# Minibinder variants against a MarR family regulator

The target is a DNA-binding MarR family transcriptional regulator from Actinomycetes, possibly a single domain of it.

Target sequence: MDGESLTYELLRLVHAMDGATNAAIDDVLAELRLTHALADALWHLDPAAPAPTMRGMAATLRCDPSTVTFLADRLAQLGYATREPDPGDRRTKVLHLTEDGRAARRRLVAAATTRTPIARLGEAEQRRLHALLTTAMRRE

Starting binder sequence: GYEKAKRRVLRLAREAKEEAEKVKDDDEKFLDILINLWDDADKILDKAFDSANDEDFFKAKALKREIRRFWMRLYEAHPRYLRRKARQ

A model of the two together, with the target as the first chain:
């Protein structure tokens, strides 16, 4: 397999792994009333990190600000998040998880990390994969 | 394959637009229509990615972007978004 063909195959496998993870947790997503897009947004609302601004969330999700507004509206409608003034700059809003949002996120993360095809790899293999993906994602 | 997926996604988009126009006074139903269109279209197009044909792979990615722009146009034209923007 030449380099171009291998790169293409890797692109397809990366896409397929994401899809397999999502399919494996469809039951949990239904229980939580989440679509895949909402789950991705919820995944990136790490309670151990500072609550992101809408702009920060857009950068993380690699999407337009209007898309973040839409996703935030849906998370708020579900009772999982609220928009709150940023303590460091009261003119901006941050997206905070509610108690229900934190609980939903814990269930989402536990299911995804347990059921993803990545979990089929041994720890040493996961460490190698992590190193390779980190290298590929490094900005130059 | 891709052609079947494309026809299904375009039909979903047309139906979603019609339903969204009927419920423009109901923010919850409107947002439900949009998020479900997003989810359904993604699922259909992800199945099209299973094709071994690399042309269809990139066509499906392009269509996903077009459908997302369509969703955002519906969202940005809705009274809920317009009210939020006016308060800024």

All structures and binding outcomes here are computed predictions, not measurements.

## The binder's second helix

What does Phe49Met do to the starting binder? It is expected to help, and this mutant becomes the incumbent, the best design so far. Like phenylalanine, methionine rests against the target's His15 and keeps a backbone hydrogen bond with its Arg12. The binder's Asp46 and Asp50 now engage His15 too, although its Asp39 and Met72 lose contacts elsewhere. A flexible side chain may let this end of the helix settle closer.

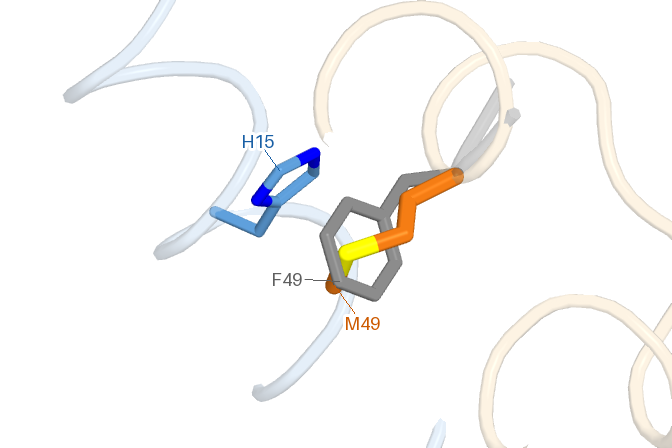
Phe49Met beside the target's His15, with the old side chain gray, the new one orange and the target blue. Only one of the repeated predictions is pictured each time, with dashes for its possible hydrogen bonds; only those that persist from model to model count as bonds in the text.

How does Ile35Phe, earlier in the same helix, compare? It is predicted to be strongly deleterious. Isoleucine fits against the target's Thr35, Leu38 and Phe70. The ring keeps these neighbors and also reaches the target's Arg74, so touching more residues need not mean a better fit. It may be too bulky here.

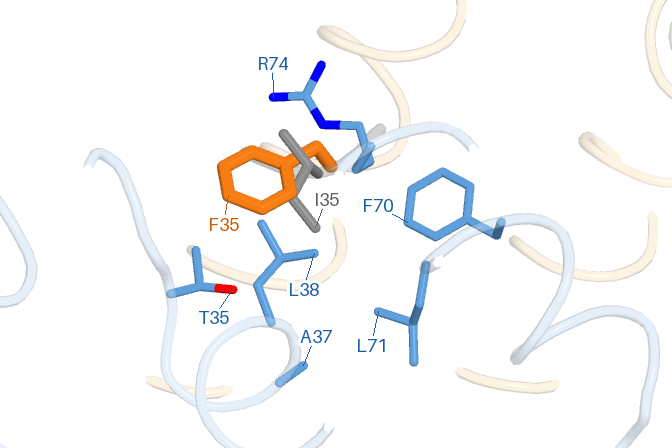
Ile35Phe among the target's Thr35, Leu38, Phe70 and Arg74.

What happens one turn along, with Trp38Arg? The change is expected to hurt badly. Tryptophan covers the target's Ala37, Thr67, Phe70 and Leu71, whereas arginine cannot be placed reliably. A charged group is probably a poor substitute for a broad ring on this mostly nonpolar surface.

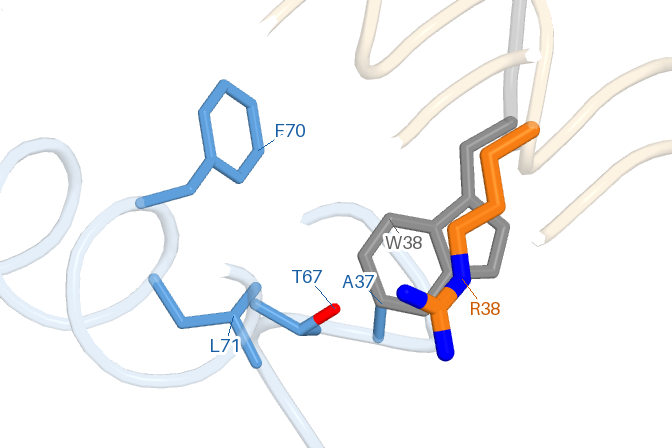
Trp38Arg with the target's Ala37, Thr67, Phe70 and Leu71.

Does removing a charge with Asp50Leu matter? It is predicted to be neutral, so Asp50 stays. At this end of the second helix, leucine preserves the backbone hydrogen bond with the target's Arg12 and trades a hydrogen bond to its His15 for packing against His15 and Ala16. The exchange seems roughly even.

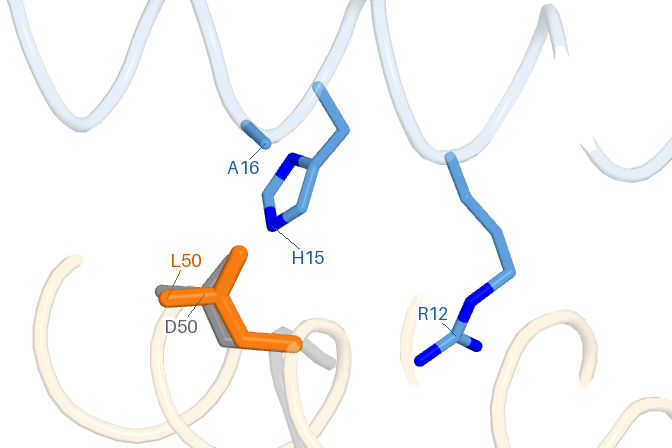
Asp50Leu near the target's Arg12, His15 and Ala16.

And Asp50His? This mutant is expected to hurt greatly. Aspartate bonds with the target's Arg12 and His15, but histidine's position is uncertain. Since leucine is tolerated, lost charge alone is an unlikely cause; the ring may fit awkwardly beside His15.

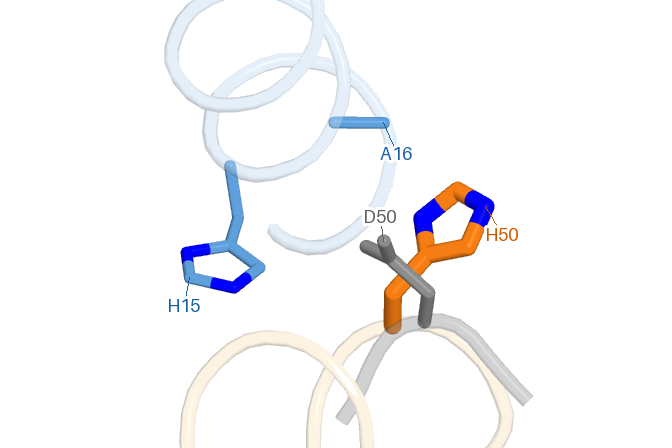
Asp50His next to the target's His15 and Ala16.

## Around the target's Tyr8 and Leu38

What does an added hydroxyl do in Phe58Tyr, on the binder's third helix? It is predicted to be deleterious. Both rings lie against the target's Tyr8, so the contacts do not explain the difference.

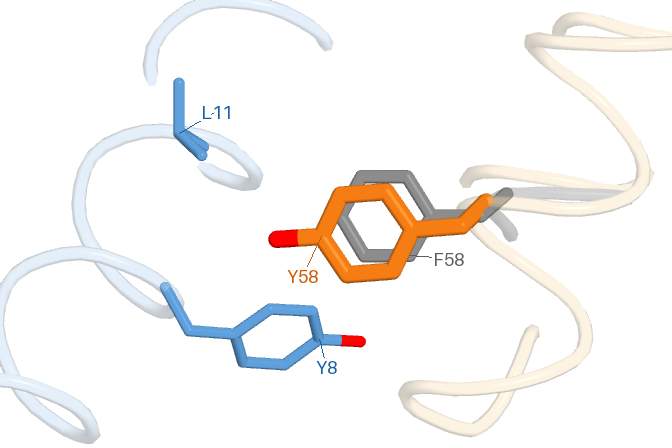
Phe58Tyr with the target's Tyr8 and Leu11.

How does the second helix respond to Ile35Val? The change is expected to hurt severely. Valine is only one carbon smaller, yet it has no dependable placement where isoleucine meets the target's Thr35, Leu38 and Phe70. With phenylalanine also disfavored, the site appears to need a close match in size and shape.

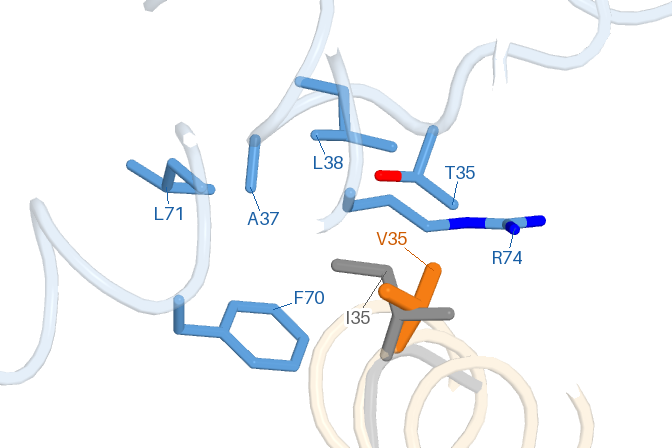
Ile35Val among the target's Thr35, Leu38, Phe70 and Arg74.

What if the binder loses a ring through Phe58Ser? This is predicted to be deleterious. Serine makes no lasting contact with the target, leaving its Tyr8 without that packing partner. The binder's Met49 and Asp54 also lose hydrogen bonds, while its Ala52 gains one. Together with tyrosine, serine suggests that this position prefers a sizable, wholly nonpolar side chain.

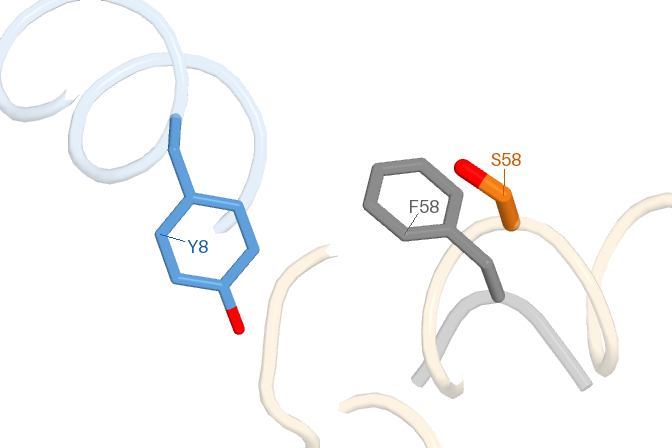
Phe58Ser beside the target's Tyr8.

What comes of reversing a charge with Asp54Lys, near the start of the third helix? It is predicted to be beneficial and joins Met49 in the incumbent. Aspartate touches and hydrogen-bonds to the target's Tyr8. Lysine still lies against that ring, makes a backbone hydrogen bond with it and adds a salt bridge to the target's Glu4. Offering this acidic residue a positive partner plausibly explains the gain.

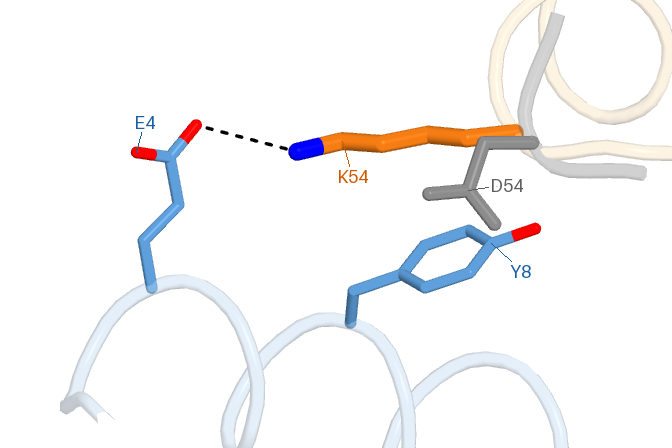
Asp54Lys with the target's Glu4 and Tyr8.

## Facing the target's His15, Thr35 and Ala37

Does Asp46Thr, in the second helix, make a difference? It is expected to have little effect and is not kept. Either residue sits against the target's His15 and shares a backbone hydrogen bond with it, an arrangement that apparently needs no charge. A new hydrogen bond from the binder's Arg68 to the target's Thr67 brings no clear benefit.

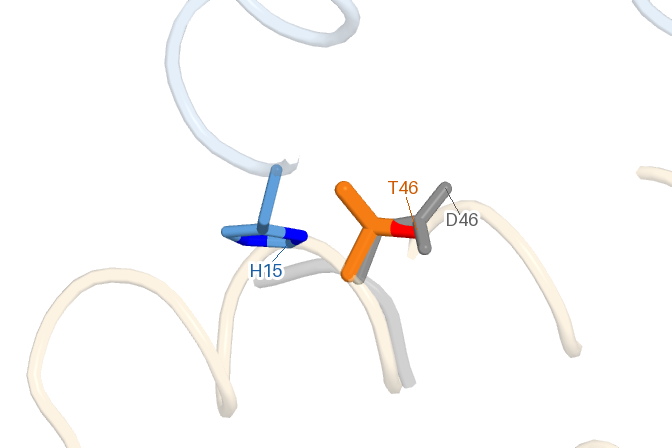
Asp46Thr beside the target's His15.

How does Asp39Leu fare in the middle of that helix? It is predicted to be highly deleterious. Both side chains touch the target's Thr35, and the contacts offer no explanation. One possibility is that this spot needs a polar group.

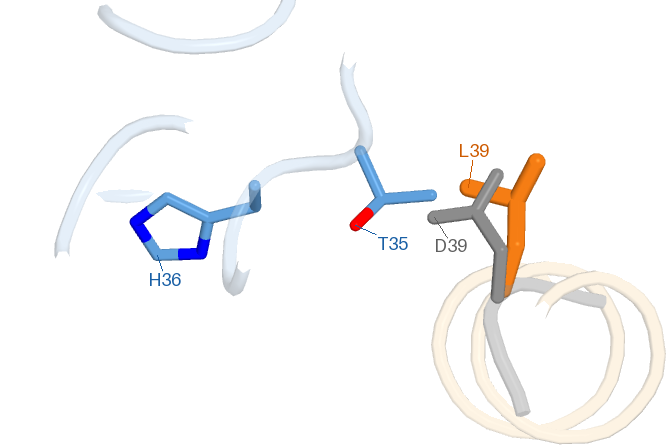
Asp39Leu near the target's Thr35 and His36.

What about Asp39His? It is predicted to be neutral, and the incumbent retains Asp39. Histidine also keeps the contact with the target's Thr35. Set beside leucine, this suggests that polarity matters more here than negative charge.

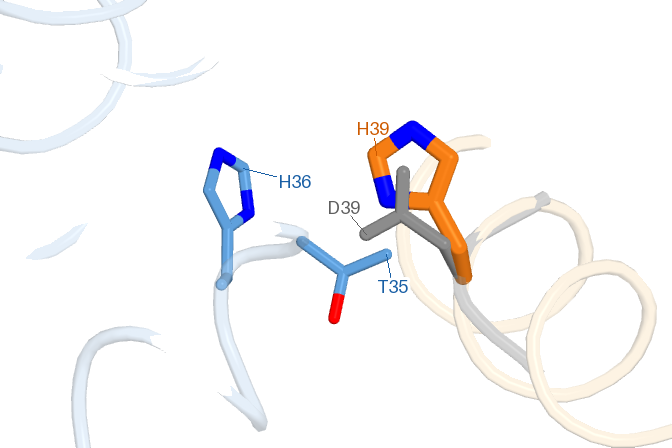
Asp39His near the target's Thr35 and His36.

What does Trp38Arg do now that the binder carries Lys54? It is expected to hurt a great deal. Arginine reaches the target's Ala37 but gives up tryptophan's contacts with Thr67, Phe70 and Leu71. Its narrow chain seems unable to cover the same surface.

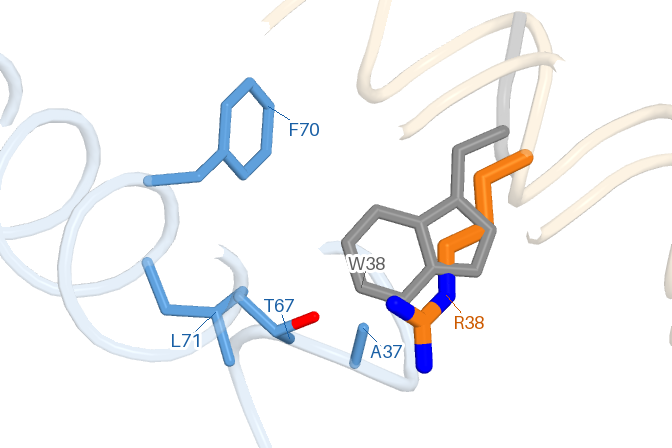
Trp38Arg against the target's Ala37, Thr67, Phe70 and Leu71.

## Around the target's Asp73, Phe70 and Glu4

What is the effect of Pro79Lys, late in the third helix? It is expected to help, and the incumbent takes it on. Proline has no consistent target partner, whereas lysine forms a salt bridge with the target's Asp73. The binder's Arg80 and Arg84 give up their bridges to that residue, and Arg84 no longer sits near the target's like-charged Arg83. The binder's Asp27 also gains a hydrogen bond to the target's Gln77, and Leu31 of the binder now touches Asp73. Better charge pairing may be responsible, as may the removal of a proline, which tends to disrupt helices.

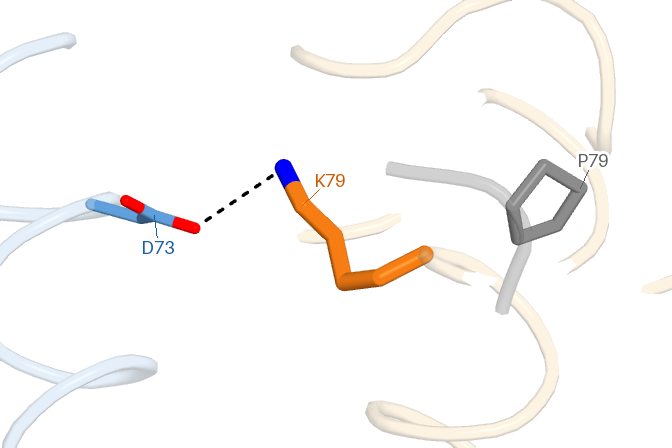
Pro79Lys beside the target's Asp73.

With Lys79 in the binder, how does Trp38Arg compare? It is again predicted to be strongly deleterious. Arginine only grazes the target's Ala37 and Thr67. The binder's Trp71 now meets the target's Thr67 and Phe70, apparently without compensating, and the binder's Asp27 and Leu31 lose contacts. The preference for tryptophan holds in each background.

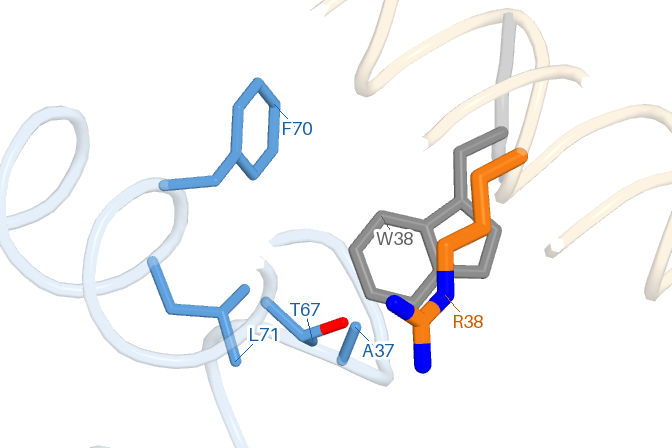
Trp38Arg amid the target's Ala37, Thr67, Phe70 and Leu71.

What happens when Lys54Trp puts a large ring early in the third helix? The change is expected to hurt substantially. Tryptophan still leans on the target's Tyr8 but cannot form the salt bridge to its Glu4. Distant contacts shift too, with the binder's Asp27 and Glu28 letting go of the target's Gln77. As with aspartate, touching Tyr8 without pairing with Glu4 appears to be the weaker option.

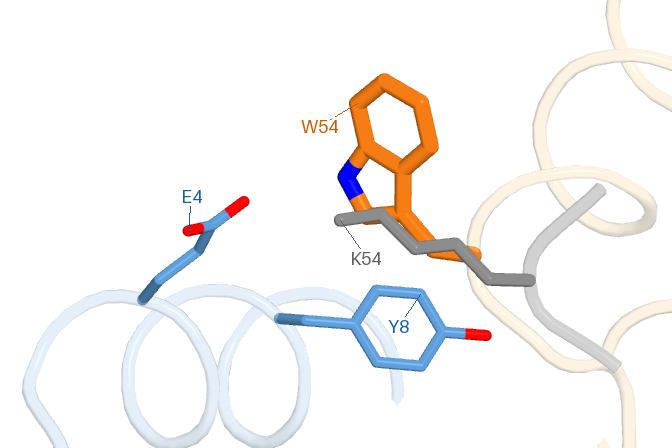
Lys54Trp with the target's Glu4 and Tyr8.

## Near the target's Ser66 and His15

How does Tyr75Gln, further along the third helix, turn out? It is predicted to be deleterious. Tyrosine lays its ring against the target's Thr69 and Phe70 and hydrogen-bonds to its Asp73. Glutamine keeps the Phe70 contact and bonds to the backbone of the target's Ser66, but loses Thr69 and Asp73. A ring with a polar tip probably suits this mixed surface better.

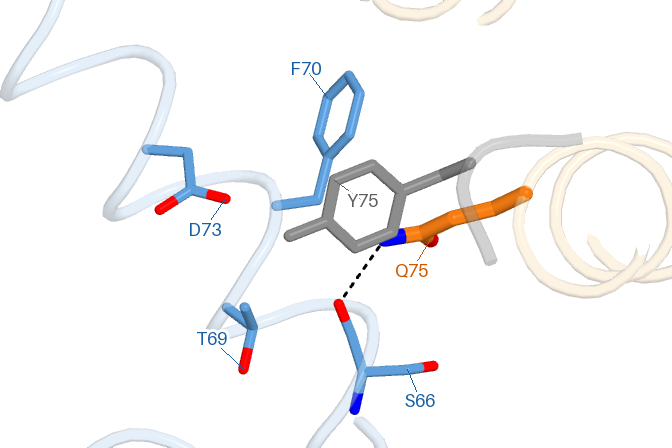
Tyr75Gln with the target's Ser66, Thr69, Phe70 and Asp73.

What does Asp50Leu do to the present incumbent? Once more it is predicted to be neutral, and aspartate remains. The backbone hydrogen bond with the target's Arg12 persists, and nonpolar contact with its His15 and Ala16 seems to offset the lost hydrogen bond to His15.

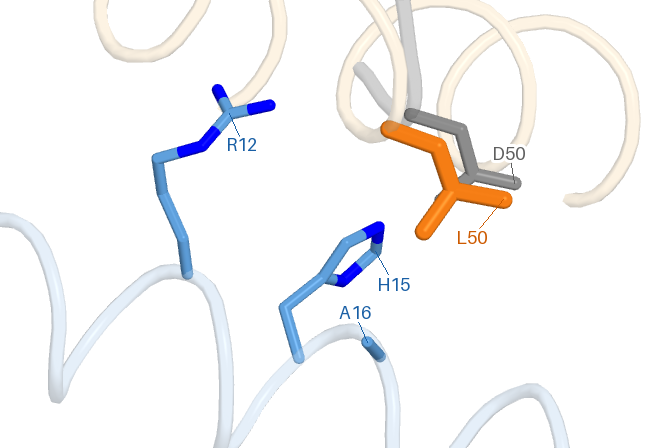
Asp50Leu beside the target's Arg12, His15 and Ala16.

Does shortening a third-helix side chain with Glu76Asp matter? It is expected neither to help nor to hurt, so Glu76 stays. Aspartate retains the hydrogen bond to the target's Ser66 but no longer nestles against it. The binder's Met72 picks up that contact, perhaps making up the difference.

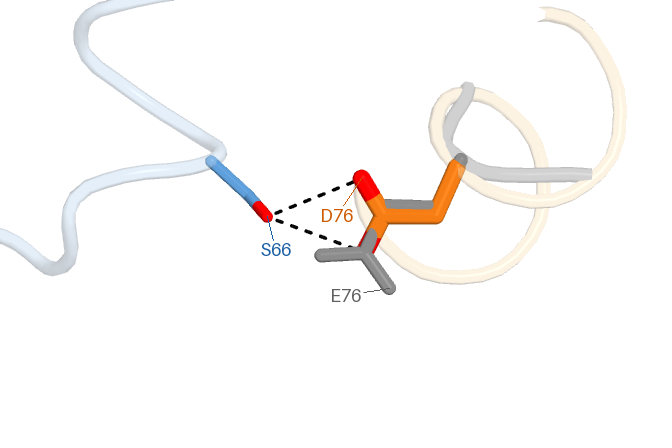
Glu76Asp next to the target's Ser66.

## The whole interface

The best design overall is Phe49Met/Asp54Lys/Pro79Lys. It is predicted to bind far better than the start, and its interface is modelled with confidence.

Its sequence: GYEKAKRRVLRLAREAKEEAEKVKDDDEKFLDILINLWDDADKILDKAMDSANKEDFFKAKALKREIRRFWMRLYEAHKRYLRRKARQ

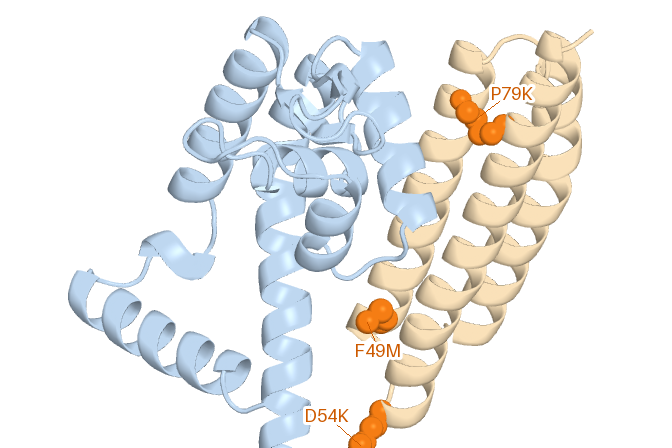
The final complex, with the target pale blue, the binder pale orange and the Phe49Met/Asp54Lys/Pro79Lys side chains as orange spheres.

The predictions favor a closely fitted nonpolar core around the target's Phe70. In the binder, that means isoleucine at 35, tryptophan at 38, and tyrosine at 75 for both packing and hydrogen bonding. Across the interface, they favor the binder's flexible Met49 against the target's His15 and the binder's nonpolar Phe58 against the target's Tyr8 and Leu11. Lysines at binder positions 54 and 79 complement the target's Glu4 and Asp73.

The binder appears to tolerate threonine at 46, leucine at 50, aspartate at 76 and histidine at 39, without clear gain. The predictions argue most strongly against resizing Ile35 or placing arginine at 38, leucine at 39, histidine at 50 or tryptophan at 54. They also disfavor a hydroxyl-bearing side chain at 58 and glutamine in place of the ring at 75.